The target was CysA, a sulfate/thiosulfate import ATP-binding protein from Dictyoglomus: MVFLRVNNVKKSFDGKKVLDRVFMEVNKGERVIIKGPNGIGKTTLLKIIAGIITPDEGSVEFYEKPKISFQFQNAVFLPWLSMKENLALFAKDTEMLNNLIEYFSLKDFLHLYPSELSGGYQQIFSFVRTLSVPHNLLILDEPFKSLDPEMKKKEKNILKKHLEDKKITLLMVSHQEGEEDKEIADQIFTLA

The starting design was a 90-residue minibinder: SKYLPEEYIVTIIFDGKAHTFKLWTSLADLHKAMMKYLRDEDPKLFKELEDAVKRGAPVKLIFRDKNGKIVSVGEGFDYELFELMFFYFR

This is the structural model for those sequences.
């Protein structure tokens, strides 16, 4: 059963084509990993599907009402708010939020500001926020970037459990070339 | 002190133009006050900013306190901050 269709999507910035006639179909509950070279337009495609930016031509069609949560490639936080305050703005699934805070042992970091955290911890908090926004479509833009191997494994495990427990449709950009994401992906879409 | 209201000066730069306005708010509420001001007091600017973000145009955001001292500068990620805010707060 189709959840969304990307139909003939084109996007240019400053006269440079980034996406040219992109077609993609995603079924409900399907887990799609988008691959391709850096700079080929993977982030642009995710943002168009999420409705964050508008395509120049073509459309994204949803076959049921989407509830989209989006993890940006760079961890984005309000720098004048503590991490607790940042999470409270967006992460309205408080049960999920509390479970993930415990899972990643983040309790002692909640009072810190974004500038006081390592890039790896900022990435973990961004992932936690994203999963804690109510959603039926989860869009992750390089969610494992900047993580040491142990944290990467923890994120992958909890993501896998989340997807299995709830029939969630996933779109994910992978930055790990040569590594198979078979445990997560149902489809690999190569952007060329 | 971040809960005590004071005057902040906000500058938003996009499409080659700078837009400056003042807010009376706490630091903790600064982003909400900014979005409320745009939506309620300058809906034309709100629409222009939203359109620029949806085009993927670069946006720069500067907050200053009443003395002109920079409180926060979101260089490099300003458009993603607005993308986040427009995406989740409409």
């Amino acid at each position: 059963m189709v959840f969304l269709r990307v139909n003939n999507v084109k996007k240019s910035f400053d006269g440079k084509k980034v996406l040219d006639r992109v077609f993609m179909e995603v079924n409900k509950g399907e887990r799609v990993i988008i691959k391709g070279p850096n700079g080929i337009g993977k982030t642009t495609l995710l943002k168009i599907i999420a409705g964050i930016i508008t395509p120049d031509e073509g459309s994204v069609e949803f076959y049921e009402k989407p509830k989209i949560s989006f993890q940006f490639q760079n961890a984005v936080f309000l720098p004048w708010l503590s991490m607790k305050e940042n999470l409270a703005l967006f992460a309205k699934d408080t049960e999920m939020l509390n479970n993930l805070i415990e899972y990643f042992s983040l309790k002692d970091f909640l009072h810190l500001y974004p500038s006081e955290l390592s890039g790896g911890y900022q990435q973990i908090f961004s992932f936690v926020r994203t999963l804690s926004v109510p959603h039926n479509l989860l869009i992750l833009d390089e969610p494992f970037k900047s993580l040491d191997p142990e944290m990467k494994k923890k994120e992958k495990n909890i993501l896998k459990k989340h997807l299995e427990d709830k029939k969630i449709t996933l779109l994910m950009v992978s930055h790990q070339e040569g590594e198979e994401d078979k445990e997560i992906a149902d489809q690999i879409f190569t952007l060329a | 002190s971040k809960y005590l209201p004071e005057e902040y000066i906000v500058t938003i730069i996009f499409d080659g133009k700078a837009h400056t306005f003042k807010l009376w708010t706490s630091l903790a509420d600064l982003h909400k006050a900014m979005m409320k001001y745009l939506r309620d007091e300058d809906p034309k600017l709100f629409k222009e900013l939203e359109d620029a973000v949806k085009r993927g145009a670069p946006v720069k955001l500067i907050f200053r306190d009443k003395n002109g001292k920079i409180v926060s500068v979101g260089e490099g990620f300003d458009y993603e901050l607005f993308e986040l805010m427009f995406f989740y707060f409409r």

The binder's third helix lay across a largely hydrophobic site that included target I52, F70, F72, V76 and F90, while other binder residues met target W80 in a neighboring loop. All structures and binding outcomes here were computed, not measured.

## Mutant 1: K2Y + P58K + F87Y + F89D

Binder K2 bonded to target E85 and Y113, while P58 had no steady contact. F87 rested on target A50, I52, I68 and F70, and F89 on target L89 and F90. Computationally, this mutant bound far more favorably than the start and became the working design.

Y87 added a hydrogen bond to the target I68 backbone, Y2 only grazed the target, and K58 and D89 made no steady contact. The pose shifted, letting binder H31 hydrogen-bond to target W80. No single mutation could be credited.

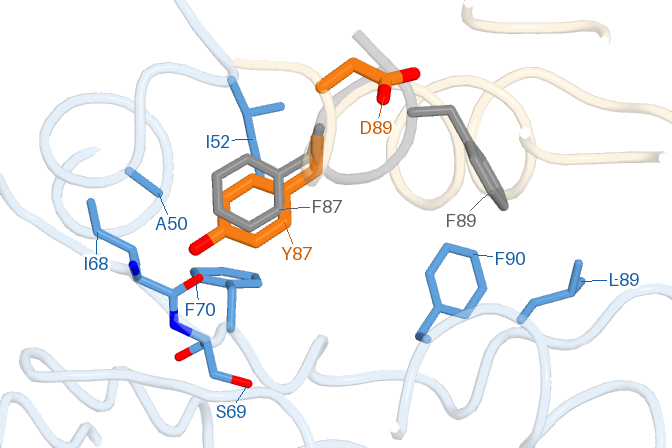
F87Y + F89D near target I52, I68, L89 and F90, with old side chains gray, new ones orange and target residues blue. The close-ups each come from a single predicted structure, whose polar contacts are dashed; the text goes by what most predictions agree on, which may be fewer bonds.

## Mutant 2: L81S

Binder L81 nestled against target V76, L78 and W80. When L81S was modeled, the complex was greatly destabilized. Serine only brushed target V76 and F77, and was probably too small and polar for this greasy loop.

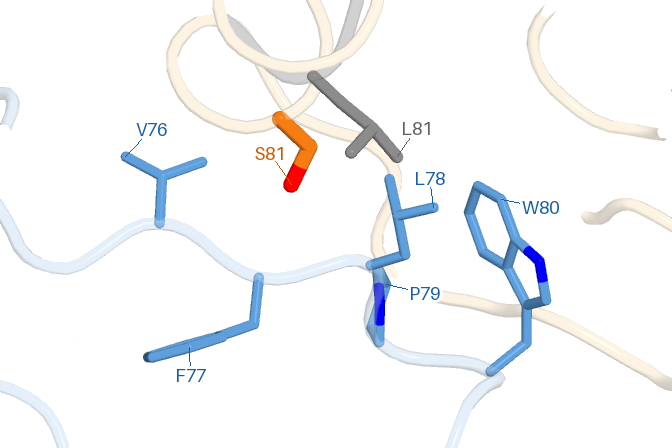
L81S beside target V76, L78 and W80.

## Mutant 3: G74I

Binder G74, in the fourth strand, skimmed target W80. Taken alone, G74I was predicted to bind less tightly than the working design. Isoleucine reached target P79 and W80, but the pose moved and binder H31 lost its hydrogen bond, suggesting that the added bulk displaced a better arrangement.

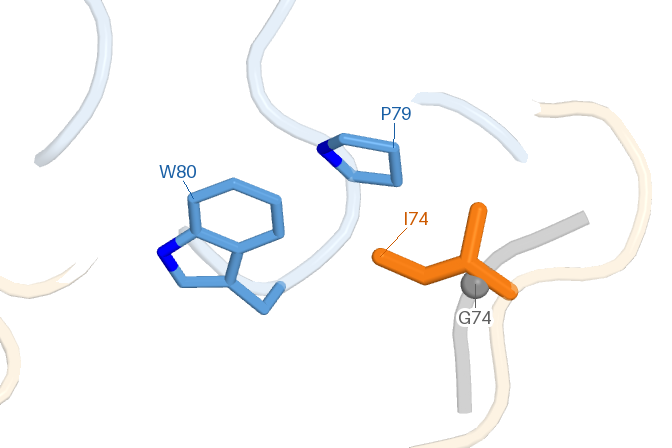
G74I by target P79 and W80, with the old binder laid onto the new pose.

## Mutant 4: Y3F + Y87F

Binder Y3 had no steady contact, while Y87 hydrogen-bonded to the target I68 backbone. Computationally, the double mutant bound more favorably and became the working design.

F3 stayed off the interface, F87 kept the ring's packing, and binder M85 gained contact with target L89 and F90. The hydroxyl at 87 appeared dispensable, though either mutation could have produced the gain.

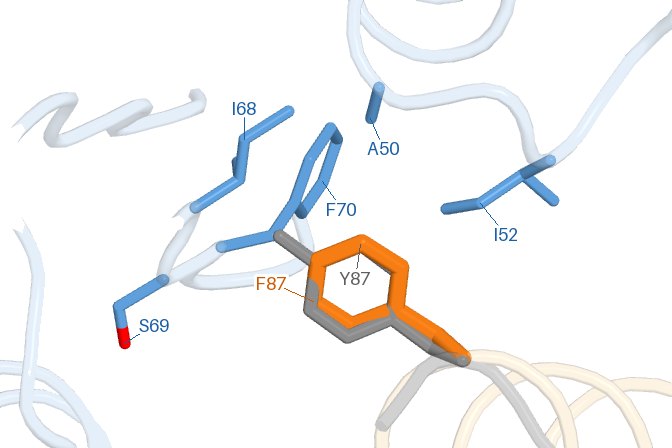
Y87F among target A50, I52, I68 and F70.

## Mutant 5: L81S

In the new background, binder L81 touched target V76, F77, L78 and W80. When L81S was modeled again, the complex was strongly destabilized. Serine made only glancing contacts, reinforcing the case for a substantial nonpolar side chain here.

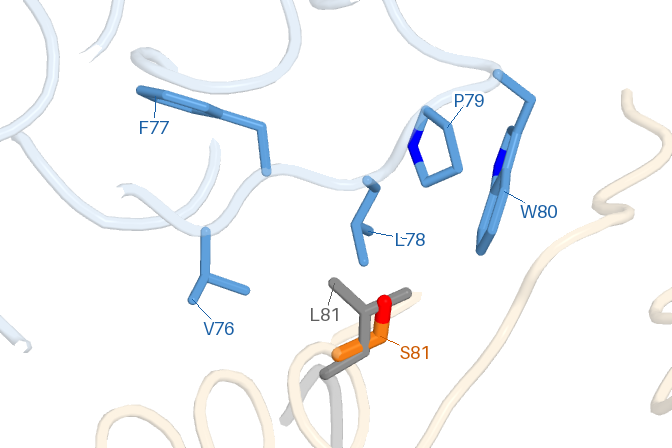
L81S along target V76, F77, L78 and W80.

## Mutant 6: R39E + D89F

Neither binder R39, in the first helix, nor D89, just past the third, had a steady target contact. Together, the mutations were predicted to weaken binding greatly.

F89 met target L89 and F90, and E39 remained off the interface. The pose shifted, breaking the bonds from binder H31 to target W80 and binder D29 to target K92. This mutant alone could not show which mutation was responsible.

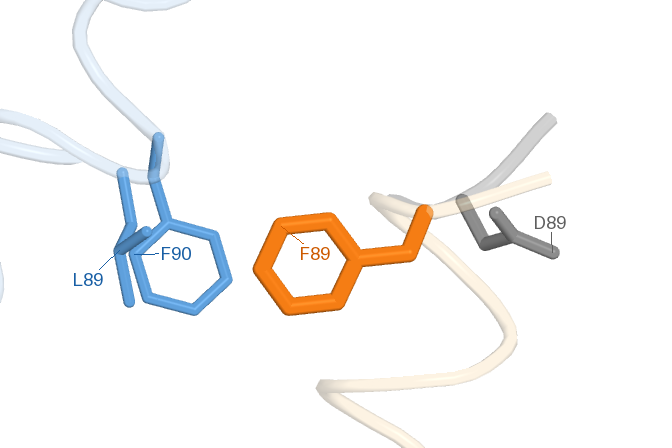
D89F next to target L89 and F90.

## Mutant 7: S72D + E75Q + F77M + L84A

Binder S72 and E75 grazed target W80, and binder F77 leaned on it. L84, in the third helix, sat among target F72, V76, F90 and R129. Computationally, this mutant bound far less favorably than the working design.

In a shifted pose, D72 and Q75 lost contact, M77 met target V76, and A84 kept only target F72. Lost leucine packing was a plausible cause, but was not isolated.

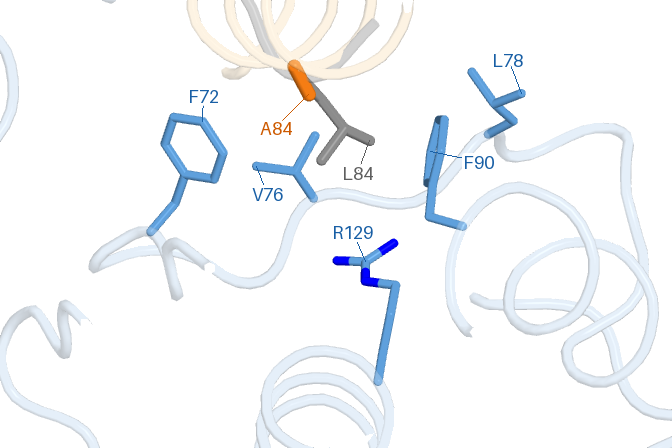
L84A facing target F72, V76, F90 and R129.

## Mutant 8: Y2K

Binder Y2, in the N-terminal loop, lay against target E85. When Y2K was modeled, the complex was sharply destabilized.

Lysine regained its salt bridge to target E85 and hydrogen bond to target Y113, but the binder moved and its H31 left target W80. These attractive polar contacts seemingly favored a poorer pose resembling the starting one.

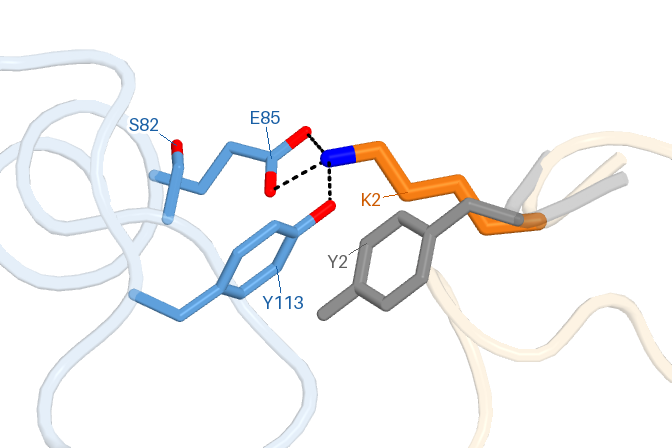
Y2K near target E85 and Y113, with the old binder laid onto the new pose.

## Mutant 9: D89F

Binder D89 had no steady partner on the target. Taken alone, D89F was predicted to bind far more tightly, and it joined the working design.

The ring settled against target F90, probably covering hydrophobic surface that aspartate could not. By comparison, R39E was the likely liability in mutant 6, although no direct contact explained why.

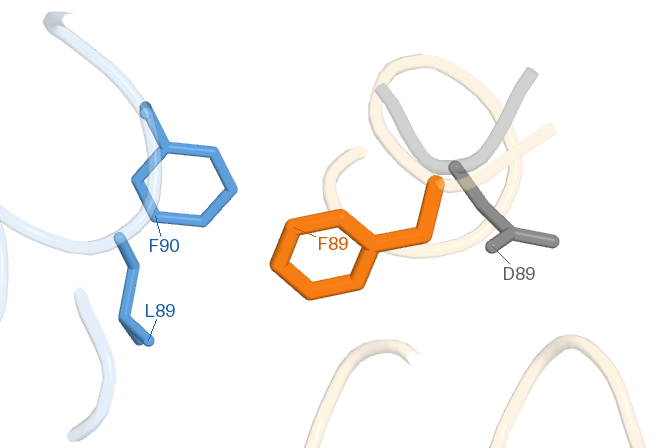
D89F beside target L89 and F90.

## Mutant 10: G74V

Binder G74 still lay at the edge of target W80. Computationally, the binder carrying G74V bound far less favorably than the working design. Valine contacted that tryptophan while binder L61 lost it, as had happened with isoleucine. Branched side chains here apparently interfered with existing packing.

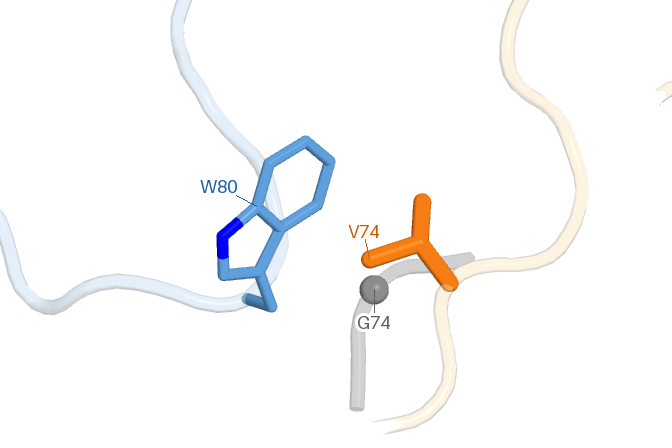
G74V beside target W80.

## Mutant 11: L84V

Binder L84 spanned target F72, V76, F90 and R129. When L84V was modeled, the complex was greatly destabilized. Valine held only target F72 and V76, and the pose shifted. Hydrophobicity without sufficient reach seemed inadequate.

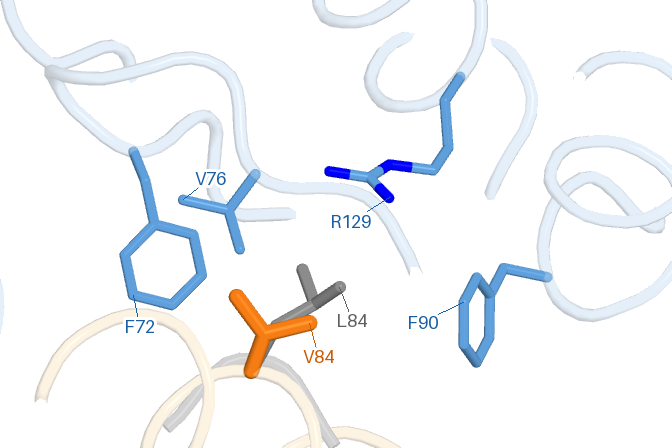
L84V among target F72, V76, F90 and R129.

## Mutant 12: G76I + E83Y

Binder G76, in a loop, brushed target P79, while E83 formed a salt bridge with target K47 and touched target I52. This mutant was predicted to bind less tightly than the working design.

I76 made no steady contact, while Y83 bonded to the target A50 backbone and lay on target I52 and F72. The pose shifted, and binder E80 lost its hydrogen bond to target N74. The lost polar pairs may have mattered, but neither mutation was tested separately.

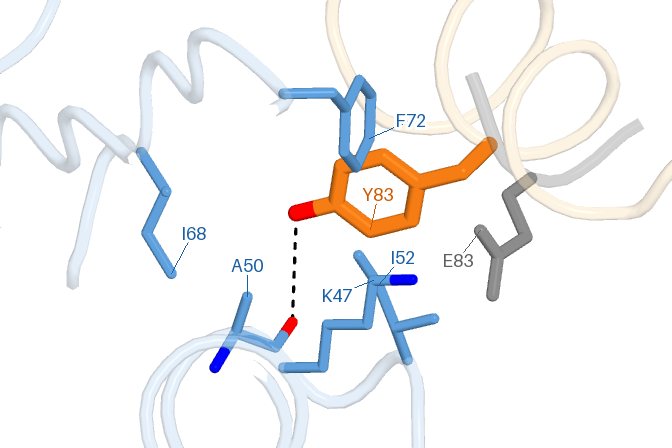
E83Y near target K47, A50, I52 and F72.

## Mutant 13: L84F

Binder L84 again started among target F72, V76, F90 and R129. Computationally, L84F bound comparably to the working design, and leucine was kept. Phenylalanine reached the same partners, suggesting room for a larger hydrophobic group but no reward for it.

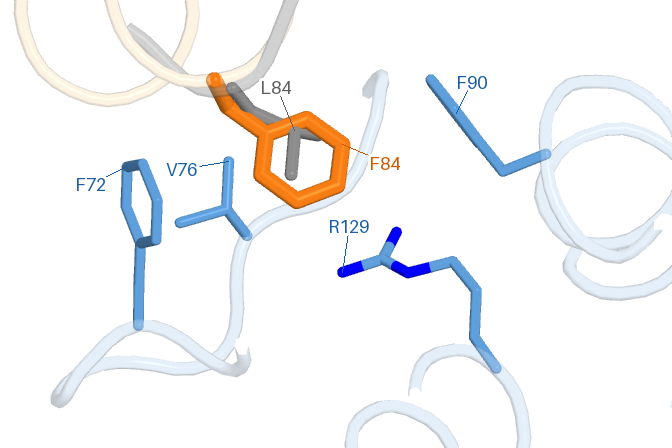
L84F against target F72, V76, F90 and R129.

## Mutant 14: Y88R + F89M

Binder Y88 hydrogen-bonded to target S69 and the F70 backbone, with its ring against target F90 and V133. Binder F89 also touched target F90. When the pair of mutations was modeled, the complex was heavily destabilized.

R88 kept the packing but neither hydrogen bond, and M89 had no steady contact. Either loss could have contributed, as could repulsion between binder K32 and target K92, now close together.

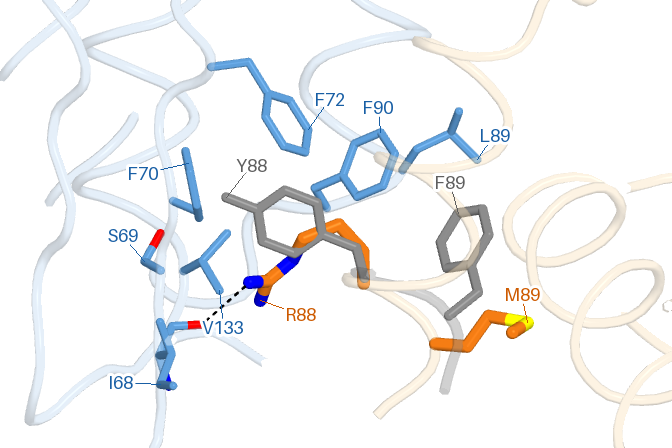
Y88R + F89M near target S69, F70, F90 and V133.

## Mutant 15: Y88V

Binder Y88, ending the third helix, bonded to target S69 and F70 and touched target F90 and V133. Taken alone, Y88V was predicted to bind far less tightly. Valine retained only target F90 and the pose shifted, suggesting that tyrosine's reach and hydroxyl helped anchor the helix.

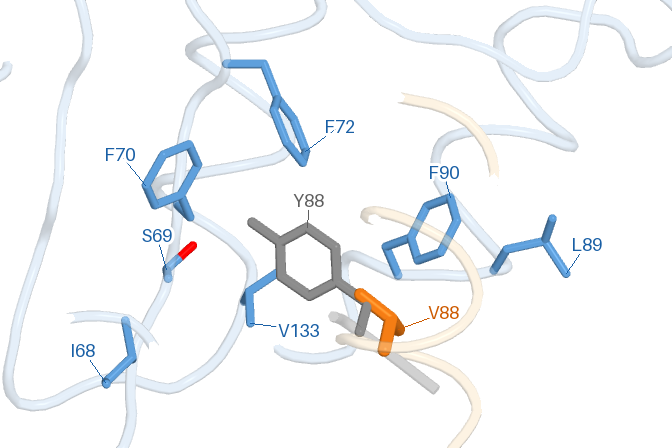
Y88V facing target S69, F70, F90 and V133.

## Mutant 16: V73M + L84I

Binder V73, in the fourth strand, grazed target W80, and L84 sat against target F72, V76, F90 and R129. Computationally, this mutant bound far less favorably than the working design. The binder could not be placed reliably, so contacts offered no explanation. Isoleucine's β-branching may have suited the helix poorly, but V73M could equally have been responsible.

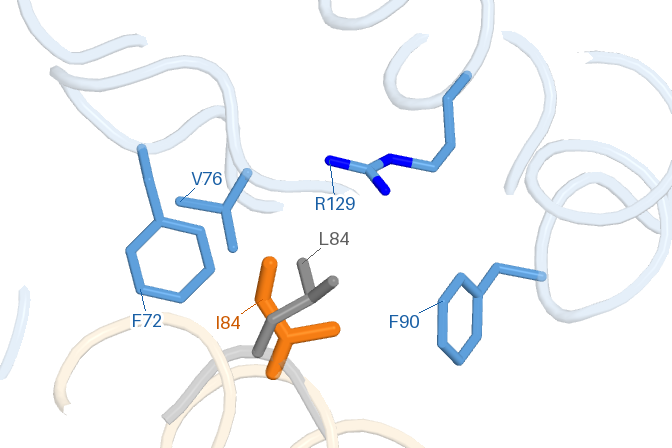
L84I with target F72, V76, F90 and R129.

## The final design

The best design was mutant 9: SYFLPEEYIVTIIFDGKAHTFKLWTSLADLHKAMMKYLRDEDPKLFKELEDAVKRGAKVKLIFRDKNGKIVSVGEGFDYELFELMFFYFR

Its complex was confidently modeled, and it was predicted to bind far better than the start. Because positions 87 and 89 had returned to phenylalanine, the net change was K2Y + Y3F + P58K. None of these residues made a steady contact in the final complex, so their benefit was probably indirect, perhaps through the pose.

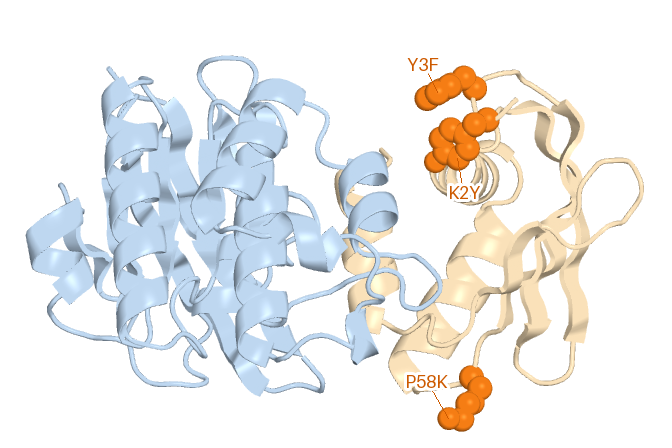
The final complex, with the target pale blue, the binder pale orange and side chains that differ from the start as orange spheres.

Against this target, the predictions favored a binder helix with a bulky hydrophobic face: leucine at 81, leucine or phenylalanine at 84, an aromatic ring at 87 and a hydrogen-bonding tyrosine at 88, followed by phenylalanine at 89. Binder E80 and E83 supplied polar partners for target N74 and K47, while binder H31 and L61 held target W80.

They disfavored serine at binder position 81, valine at 84 or 88, branched residues in place of G74, lysine at 2, aspartate at 89 and probably glutamate at 39. New contacts tended not to pay off when they came at the expense of the hold on target W80.